Antibody Fv variants against the phage gp6-like head-tail connector protein

The target was the phage gp6-like head-tail connector protein from Lactobacillus.

Target sequence: MTLDELKTQLLQELNLDDTEENQSTLNALVEDSLSFVKDSVDSKADTEEMLQDGMFVRAVKTLATQMFYDRTLANGTSIGLRMMLSHLKGKVGSNGWLR

Starting Fv, numbered sequentially along each chain: VH: DVQLVESGGGLVQPGGSLRLSCTVSGITLSNSIMTWVRQAPGKGLEYIGYIYNEALIRYADSVKGRFTISKDTSKNTVYLQMNSLRAEDTAVYYCARGDIFFGAAELWGQGTLVTVSS VL: DIQMTQSPSTLSASVGDRVTITCQSSQNISDDSDVSWYQQKPGKAPKLLIYWTDYLESGVPSRFSGSGSGTEFTLTISSLQPDDFATYYCAGSRIGRLGTFGQGTKLEIK

A model of the two together, with the target as the first chain:
């Protein structure tokens, strides 16, 4: 999956009005969420390779969705996101992501 | 310990209204997705809807426009307001908490029975 | 919405048997799907067994396992115990959507 495909899928899955504001906001949150998840798992990894992992994609979508509906994250990141990050870290070997 | 306790079930006539409550303890309600699931006698499970906050609420088509989910975090309680009740709404109503936005429901209450009958 | 079609509807088996229950989704669940499996005994709330297709919930015996991808998902019990006779449900969901249960599989003593 590409980053552009992820952005398109999430907009559709959330059933948001297809406005420029919603697209711009969600796209920025997806990019911010991708950076956060990647840096938490393996900041040196290839982003396009990580996007082939379904749990990585789910973690990015989960964080972006939470920030869209709860922008300040006043109550912190979700327990489920933290569990996904733990599992994703388990895929990092001595030579990096999936190595 | 974590508990979810449903209340407010009972007998109601068709066209009537009823409000169910789900009181939670041992979890933070404000960052939890809370789900209502029902089960008609002798039948399978059916998702009714879920709530994260006022901006993110979803309903099954079978109840949309008749049922409303709300959350009062100060009381650690989620509500299901049921209006225009029909015989086919007769079921045990469970509340549950998901562990990730829209994911699996790992915590369930014991349910409350709603009977819609003349 | 995703439709989940579960088979078989009823399964008869003996203690010690290996059993498999299958769930088919109407759409491809390609993004590390929100497929979960539940056990329910009469008069009780459902109990989560498996989440994210193949992750075992805490406290669930290791004889339970899940697998699958795309449109086909399975729950396997490697050696049935007396406590395992119950009704089993799969469920599928996506972010931003309401989930859907399969119609259930009643696992009965033979």
């Amino acid at each position: 999956m590409t980053l552009d495909e992820l952005k398109t899928q999430l907009l559709q899955e959330l059933n948001l009005d297809d406005t420029e504001e919603n697209q711009s906001t969600l796209n920025a949150l997806v990019e911010d969420s991708l950076s956060f998840v990647k840096d938490s798992v393996d900041s040196k990894a290839d982003t396009e390779e990580m996007l082939q992992d379904g749990m990585f994609v789910r973690a990015v979508k989960t964080l972006a969705t939470q920030m869209f509906y709860d922008r300040t994250l006043a109550n912190g990141t979700s327990i489920g996101l933290r569990m996904m990050l733990s599992h994703l870290k388990g895929k990092v070997g001595s030579n990096g992501w999936l190595r | 310990d974590v508990q979810l306790v449903e209340s407010g079930g009972g007998l109601v006539q068709p066209g009537g209204s009823l409000r169910l409550s789900c009181t939670v303890s041992g979890i933070t309600l404000s960052n939890s997705i809370m789900t209502w699931v029902r089960q008609a006698p002798g039948k399978g499970l059916e998702y009714i809807g879920y709530i994260y906050n006022e901006a993110l609420i979803r309903y099954a088509d079978s109840v949309k426009g008749r049922f409303t989910i709300s959350k009062d975090t100060s009381k650690n309680t989620v509500y299901l307001q049921m209006n225009s009740l029909r015989a086919e709404d007769t079921a045990v109503y469970y509340c549950a908490r998901g562990d990730i936005f829209f994911g699996a429901a790992e915590l369930w209450g014991q349910g409350t029975l709603v009977t819609v009958s003349s | 919405d995703i439709q989940m079609t579960q088979s078989p509807s009823t399964l008869s088996a003996s203690v010690g048997d290996r059993v498999t229950i299958t769930c088919q989704s109407s759409q491809n669940i390609s993004d590390d799907s929100d497929v979960s499996w539940y056990q329910q005994k009469p008069g009780k709330a459902p109990k989560l067994l498996i989440y994210w297709t193949d992750y075992l919930e805490s406290g669930v015996p290791s004889r339970f396992s899940g697998s699958g991808s795309g449109t086909e998902f399975t729950l396997t019990i490697s050696s049935l115990q007396p406590d395992d006779f119950a009704t089993y449900y799969c469920a599928g969901s996506r972010i931003g959507r309401l989930g859907t249960f399969g119609q259930g599989t009643k696992l009965e003593i033979k």

All structures and binding effects here were computed, not measured.

The first variant had phenylalanine in place of VH Ile100, which only grazed target Arg58 and Thr62. No effect on affinity was expected, and the starting design remained the reference. The ring packed on target Thr65, Gln66 and Ser78, but contacts lost by VH Ala55 and VL Trp52 may have offset this.

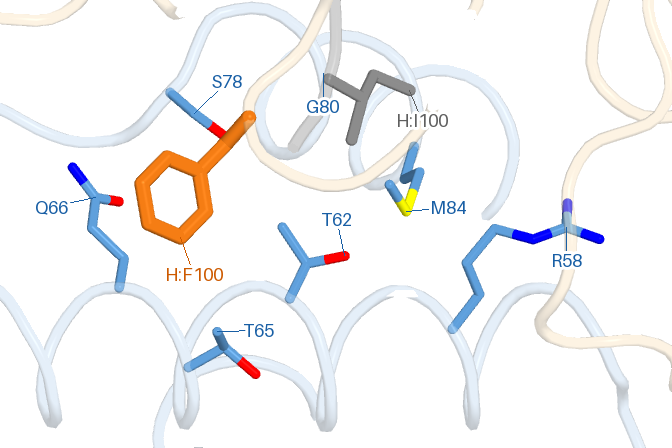
Phenylalanine in place of VH Ile100 near target Thr65, Gln66 and Ser78, with the old side chain gray, the new one orange and the target blue. In every panel, a dashed line is a polar contact in that particular model; the text follows the consensus of the predictions, so the two can differ.

Tyrosine was tried in place of VL Gly96, which brushed target Glu13 and Leu14. This variant was expected to fall short of the reference in binding and was dropped. The tyrosine packed on target Leu10, Leu14, Lys61 and Thr65 and hydrogen-bonded to the backbone of Lys61 and Thr62. These gains did not explain the decline, though the bulky ring may have strained the loop.

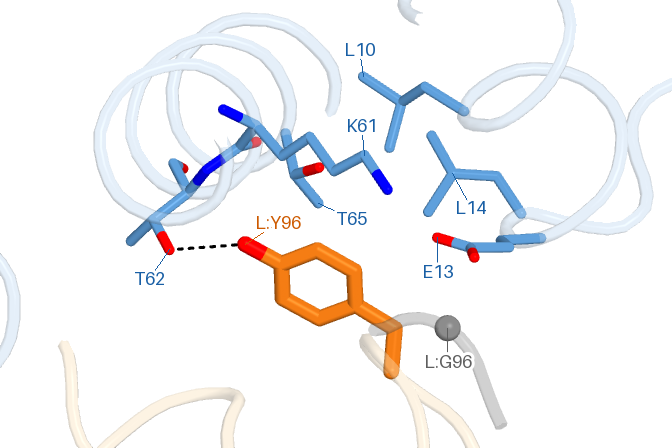
Tyrosine in place of VL Gly96, with target Leu10, Leu14, Lys61 and Thr65.

One variant combined phenylalanine in place of VH Leu29 with tyrosine in place of VL Ser93, neither of which had steady target contact. For predicted binding the pair was beneficial, and it became the reference. The new rings made no steady contact either, but VH Asn31 gained hydrogen bonds to the backbone of target Gly76 and Thr77. An indirect effect on loop shape seemed likely, though neither substitution could be credited alone.

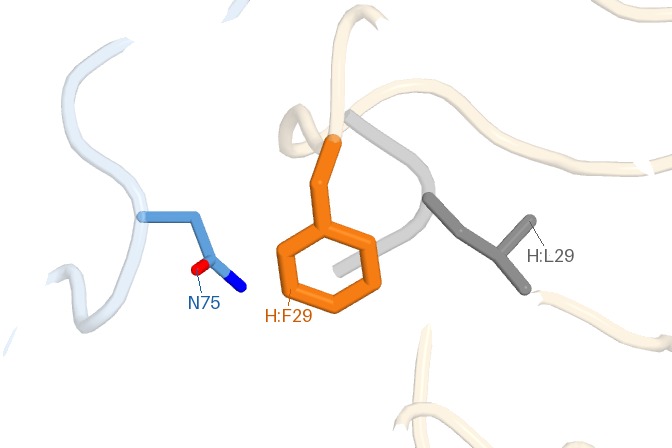
Phenylalanine in place of VH Leu29 near target Asn75, with the old binder laid onto the new pose.

Serine in place of VL Tyr51, a framework residue resting on target Met83, was paired with glycine in place of VL Arg97, which by then scarcely reached target Glu13. Predicted affinity declined, and both were discarded. The serine hardly touched Met83, the glycine had no steady contact, and VL Trp52 also lost Met83. Uncovering this hydrophobic side chain was a plausible cost, although the glycine may have contributed.

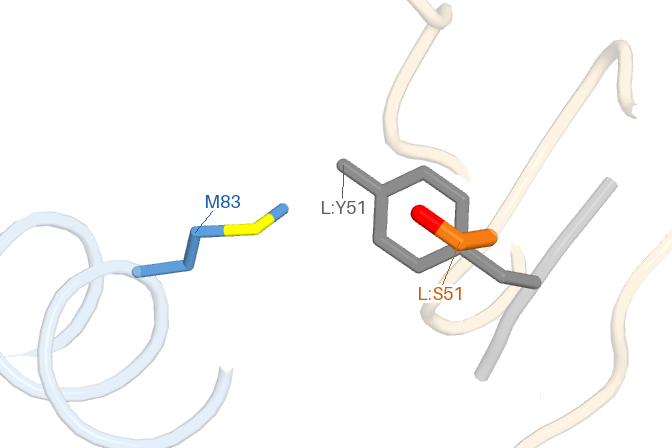
Serine in place of VL Tyr51, with target Met83.

Proline was put in place of VL Gly96, which lay lightly against target Leu14. The substitution improved modelled binding and was carried into the reference. The proline packed on target Glu13, while VH Phe101 gained target Leu63, Gly80 and Leu81, and VH Asn31 and VL Ile95 gave up some contacts. Proline restricts the backbone with far less bulk than tyrosine, so it may have stiffened CDR-L3 and helped seat the neighboring CDR-H3.

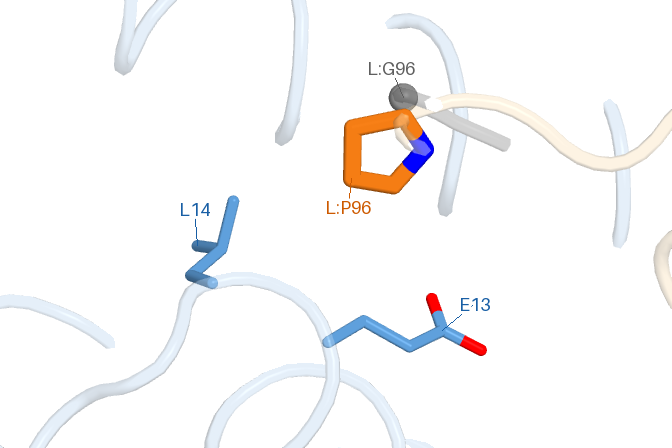
Proline in place of VL Gly96, with target Glu13 and Leu14.

Glutamate went in place of VH Asp99, which hydrogen-bonded to target Ser78 and the Gly80 backbone and packed on Gly80. The computed effect on affinity was strongly detrimental, so aspartate stayed. Glutamate packed on target Ile79 without those hydrogen bonds, and VH Phe101 lost target Leu63 and Ser78. The charge was unchanged, so the extra methylene probably carried the carboxylate past its partners.

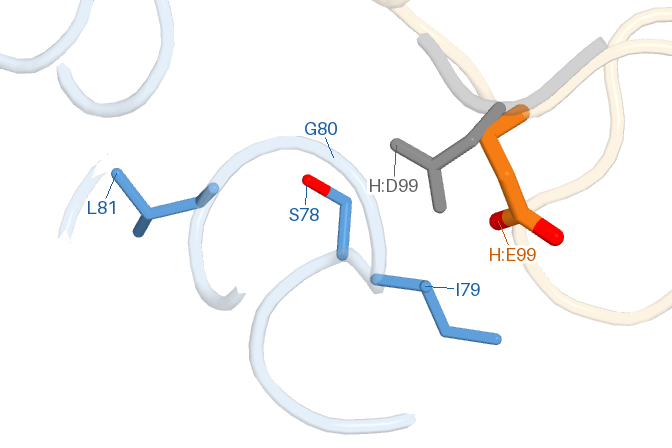
Glutamate in place of VH Asp99, with target Ser78, Ile79 and Gly80.

Tryptophan in place of VH Tyr52 came together with threonine in place of VL Ser33. The tyrosine hydrogen-bonded to target Gln66 and Asp70 and packed on Asp70, while the serine grazed target Arg58. The variant was expected to bind far less well than the reference and was rejected. It gave no reliable model of the complex, so new contacts could not be read, nor the two effects separated.

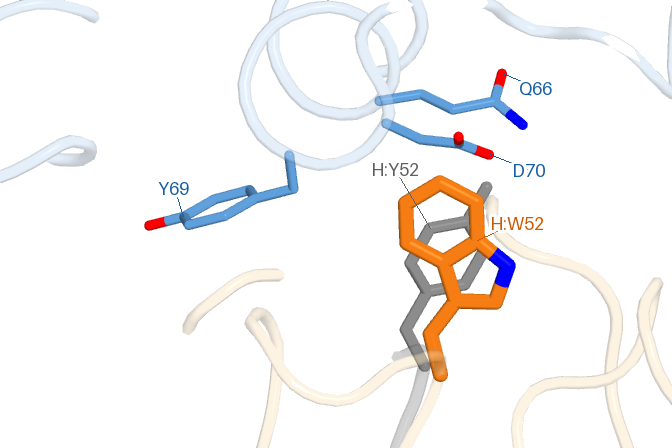
Tryptophan in place of VH Tyr52 near target Gln66, Tyr69 and Asp70, with the variant laid onto the earlier design's pose.

Aspartate in place of VH Asn31 was combined with leucine in place of VL Asp32. The asparagine hydrogen-bonded to target Gln66 and packed on Ser78, and Asp32 formed a salt bridge with target Lys61 close to the like charge of Glu13. The pair was harmful to predicted binding and was not kept. The new aspartate only brushed target Asn75, and the leucine packed on Lys61, whose salt bridge passed to VL Asp31. Losing the VH amide's contacts may have mattered, but that substitution was not tested alone.

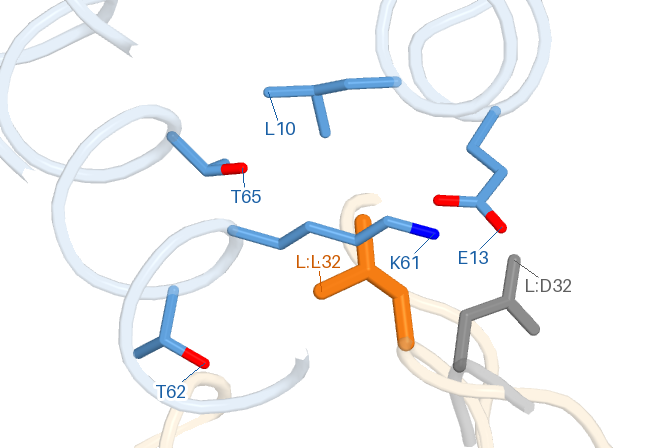
Leucine in place of VL Asp32 near target Glu13 and Lys61, with the old binder laid onto the new pose.

Tryptophan in place of VH Tyr52, the partner of target Gln66 and Asp70, was then tested alone. Predicted affinity fell far below that of the reference, which was retained. Again no dependable pose emerged, so this substitution was sufficient for the loss. Tryptophan is larger and lacks a hydroxyl that can both donate and accept hydrogen bonds, which probably made it a poor fit for this polar site.

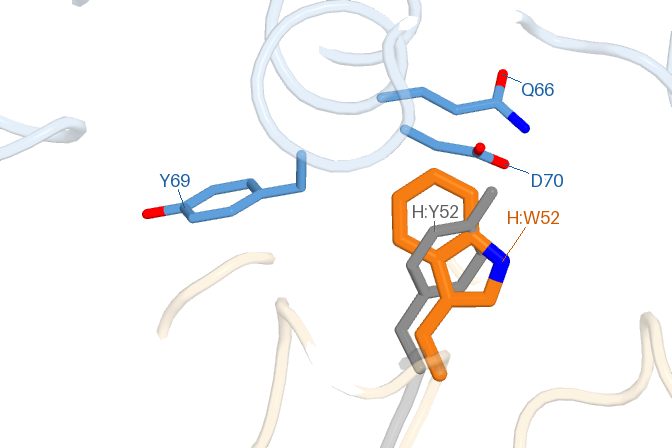
Tryptophan alone in place of VH Tyr52 near target Gln66, Tyr69 and Asp70, with the variant laid onto the earlier design's pose.

Phenylalanine in place of VH Ile100, now packed on target Gln66, was combined with threonine in place of VL Ser33, at the edge of target Arg58. Together they left modelled binding much as it was and were not adopted. The ring added target Thr62 and Thr65, and the threonine made a backbone hydrogen bond to Arg58. These gains were perhaps cancelled by contacts lost at VH Asn31, Asp99 and Phe101.

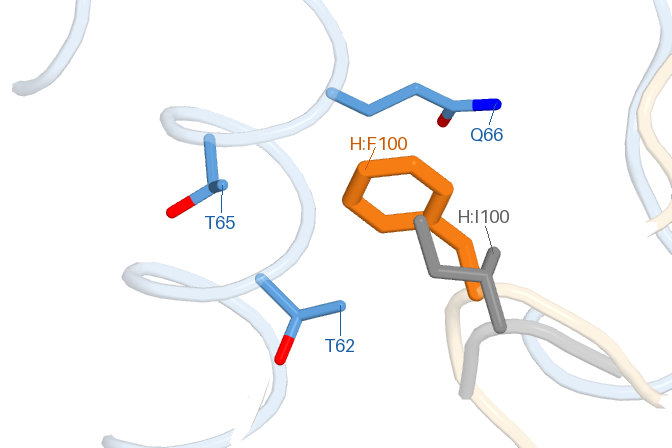
Phenylalanine in place of VH Ile100, with target Thr62, Thr65 and Gln66.

Asparagine was tried in place of VH Phe101, which packed among target Thr62, Leu63, Ser78, Gly80, Leu81 and Met84. The predicted effect on affinity was detrimental, and phenylalanine stayed. Asparagine hydrogen-bonded to Thr62 and Ser78 but no longer reached Leu63 or Met84. A small amide apparently could not replace a ring in this partly hydrophobic pocket.

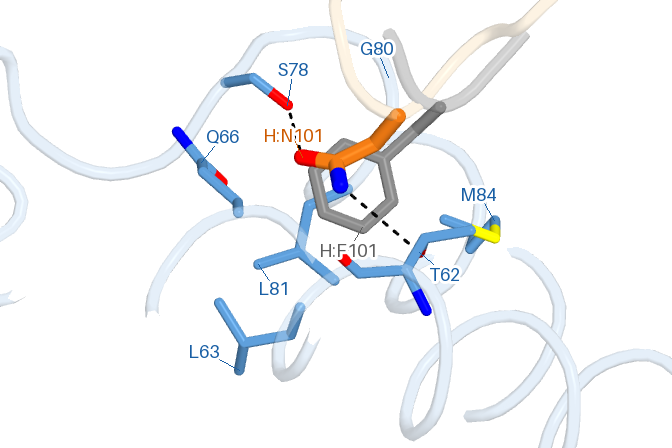
Asparagine in place of VH Phe101, with target Thr62, Leu63, Ser78, Leu81 and Met84.

Serine went in place of VL Gly99, which had no steady target contact. The variant was expected to match the reference in binding and was set aside. Serine also stayed clear of the target, probably explaining the tolerance. At target His87, VL Trp52 gained packing while VL Tyr55 lost its hydrogen bond.

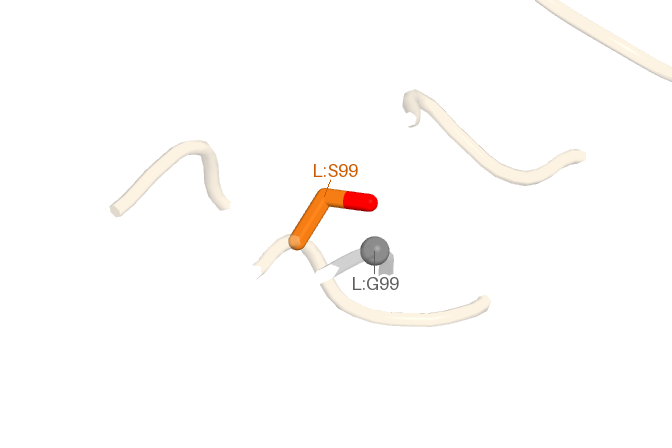
Serine in place of VL Gly99, with no target residue close enough to draw.

Phenylalanine in place of VH Ile100, against target Gln66, was also paired with threonine in place of VL Asp31, which lay on target Met1. For predicted binding this was inconsequential, and neither was kept. The ring again covered target Thr62, Thr65 and Gln66, while the threonine made only glancing contacts. VH Phe101 and Phe102 lost some packing, suggesting that the larger residue redistributed contact within CDR-H3.

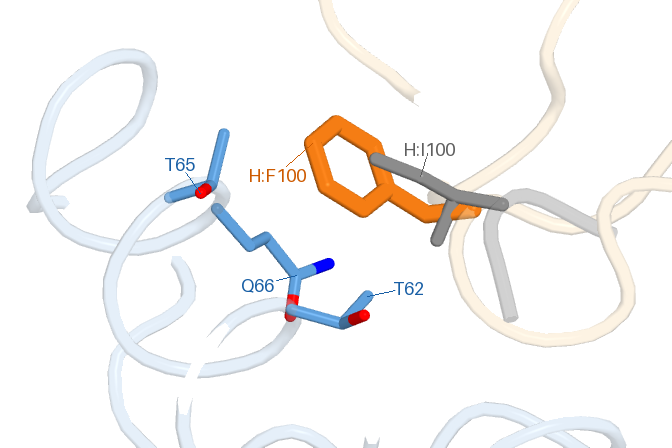
Phenylalanine in place of VH Ile100, shown beside target Thr62, Thr65 and Gln66.

Glutamine in place of VH Ser30, which rested on target Asn75, came with serine in place of VH Asp99, the partner of target Ser78 and Gly80. Computed affinity declined steeply, and the pair was dropped. Glutamine still packed on Asn75. The new serine kept the Gly80 backbone hydrogen bond but not the one to Ser78, and VH Phe101 lost target Leu63, Gly80 and Leu81. The resemblance to the glutamate variant pointed to position 99, without proving it.

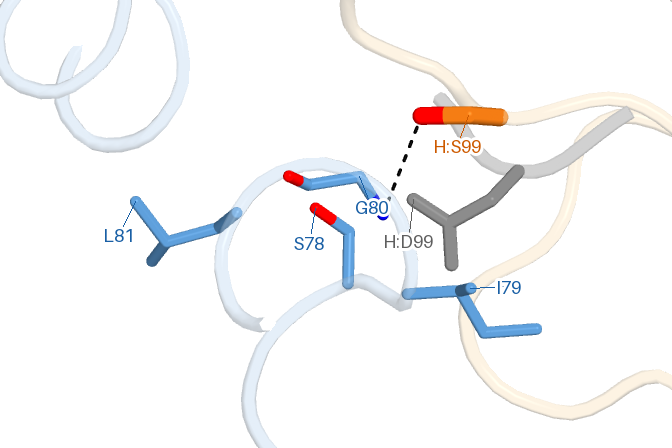
Serine in place of VH Asp99, with target Ser78, Gly80 and Leu81.

Glycine was put in place of both VL Ser33, which grazed target Arg58, and VL Pro96, which packed on target Glu13. This greatly worsened modelled binding, so the reference stood. Gly33 made a backbone hydrogen bond to Arg58, Gly96 only brushed target Leu14, and VH Phe101 lost target Leu63 and Gly80. The result fitted the idea that proline helped seat CDR-H3, though added flexibility at position 33 may have contributed.

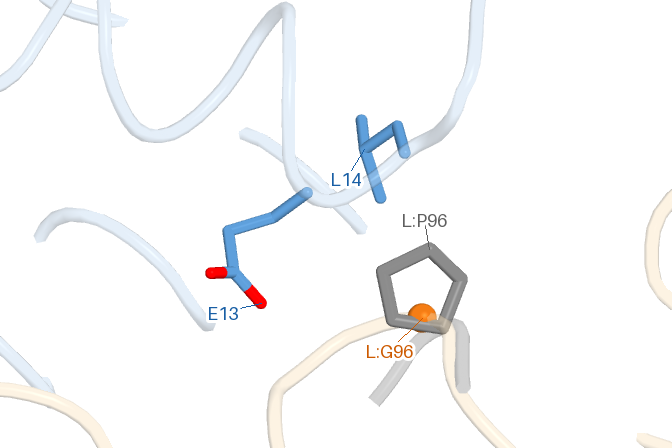
Glycine in place of VL Pro96, with target Glu13 and Leu14.

Phenylalanine was tried in place of VH Leu56, which packed on target Tyr69. No appreciable effect on affinity was expected, and leucine was retained. The ring kept Tyr69 and added target Thr65, suggesting that either hydrophobic side chain covered this spot adequately.

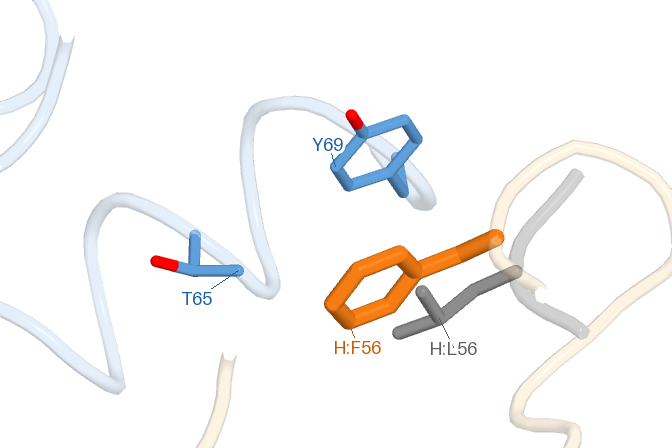
Phenylalanine in place of VH Leu56, with target Thr65 and Tyr69.

Glutamate went in place of VL Asp34, which packed on target Arg58 and formed a salt bridge with it. The variant was expected to bind less well than the reference and was not kept. Both interactions survived, but VL Tyr51 lost target Met83. The longer side chain may have disturbed nearby packing.

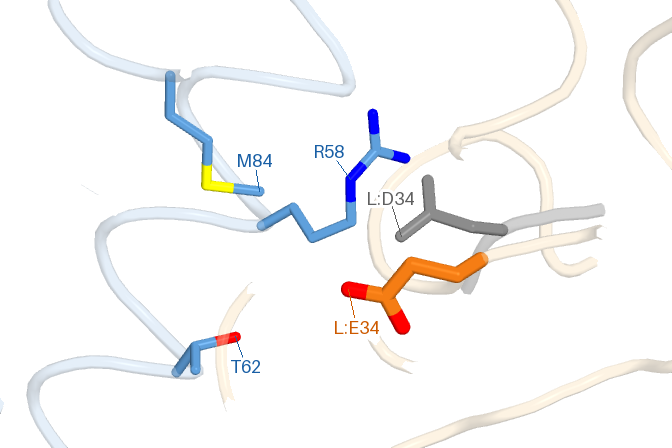
Glutamate in place of VL Asp34, with target Arg58, Thr62 and Met84.

The best design overall carried phenylalanine in place of VH Leu29, tyrosine in place of VL Ser93 and proline in place of VL Gly96. It was predicted to bind far better than the starting Fv, with moderate confidence in the modelled interface.

Final sequence: VH: DVQLVESGGGLVQPGGSLRLSCTVSGITFSNSIMTWVRQAPGKGLEYIGYIYNEALIRYADSVKGRFTISKDTSKNTVYLQMNSLRAEDTAVYYCARGDIFFGAAELWGQGTLVTVSS VL: DIQMTQSPSTLSASVGDRVTITCQSSQNISDDSDVSWYQQKPGKAPKLLIYWTDYLESGVPSRFSGSGSGTEFTLTISSLQPDDFATYYCAGYRIPRLGTFGQGTKLEIK

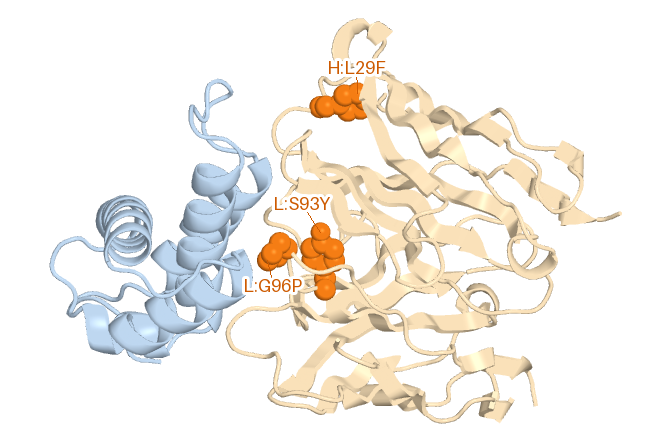
The final complex, with the target pale blue, the binder pale orange and side chains that differ from the start as orange spheres.

The predictions favored an aromatic ring at VH 101, set among target Leu63, Leu81 and Met84, and designs that kept VL Tyr51 and Trp52 on target Met83. Polar sites called for an exact fit: tyrosine at VH 52 for target Gln66 and Asp70, aspartate at VH 99 for target Ser78 and Gly80, and aspartate at VL 34 for target Arg58. Proline was preferred at VL 96, and the aromatic pair at VH 29 and VL 93 appeared to help indirectly. The models argued against lengthening those aspartates, tryptophan at VH 52, a small polar residue at VH 101 and a bulky ring at VL 96. Phenylalanine at VH 56 or 100 added contacts without a predicted gain in affinity.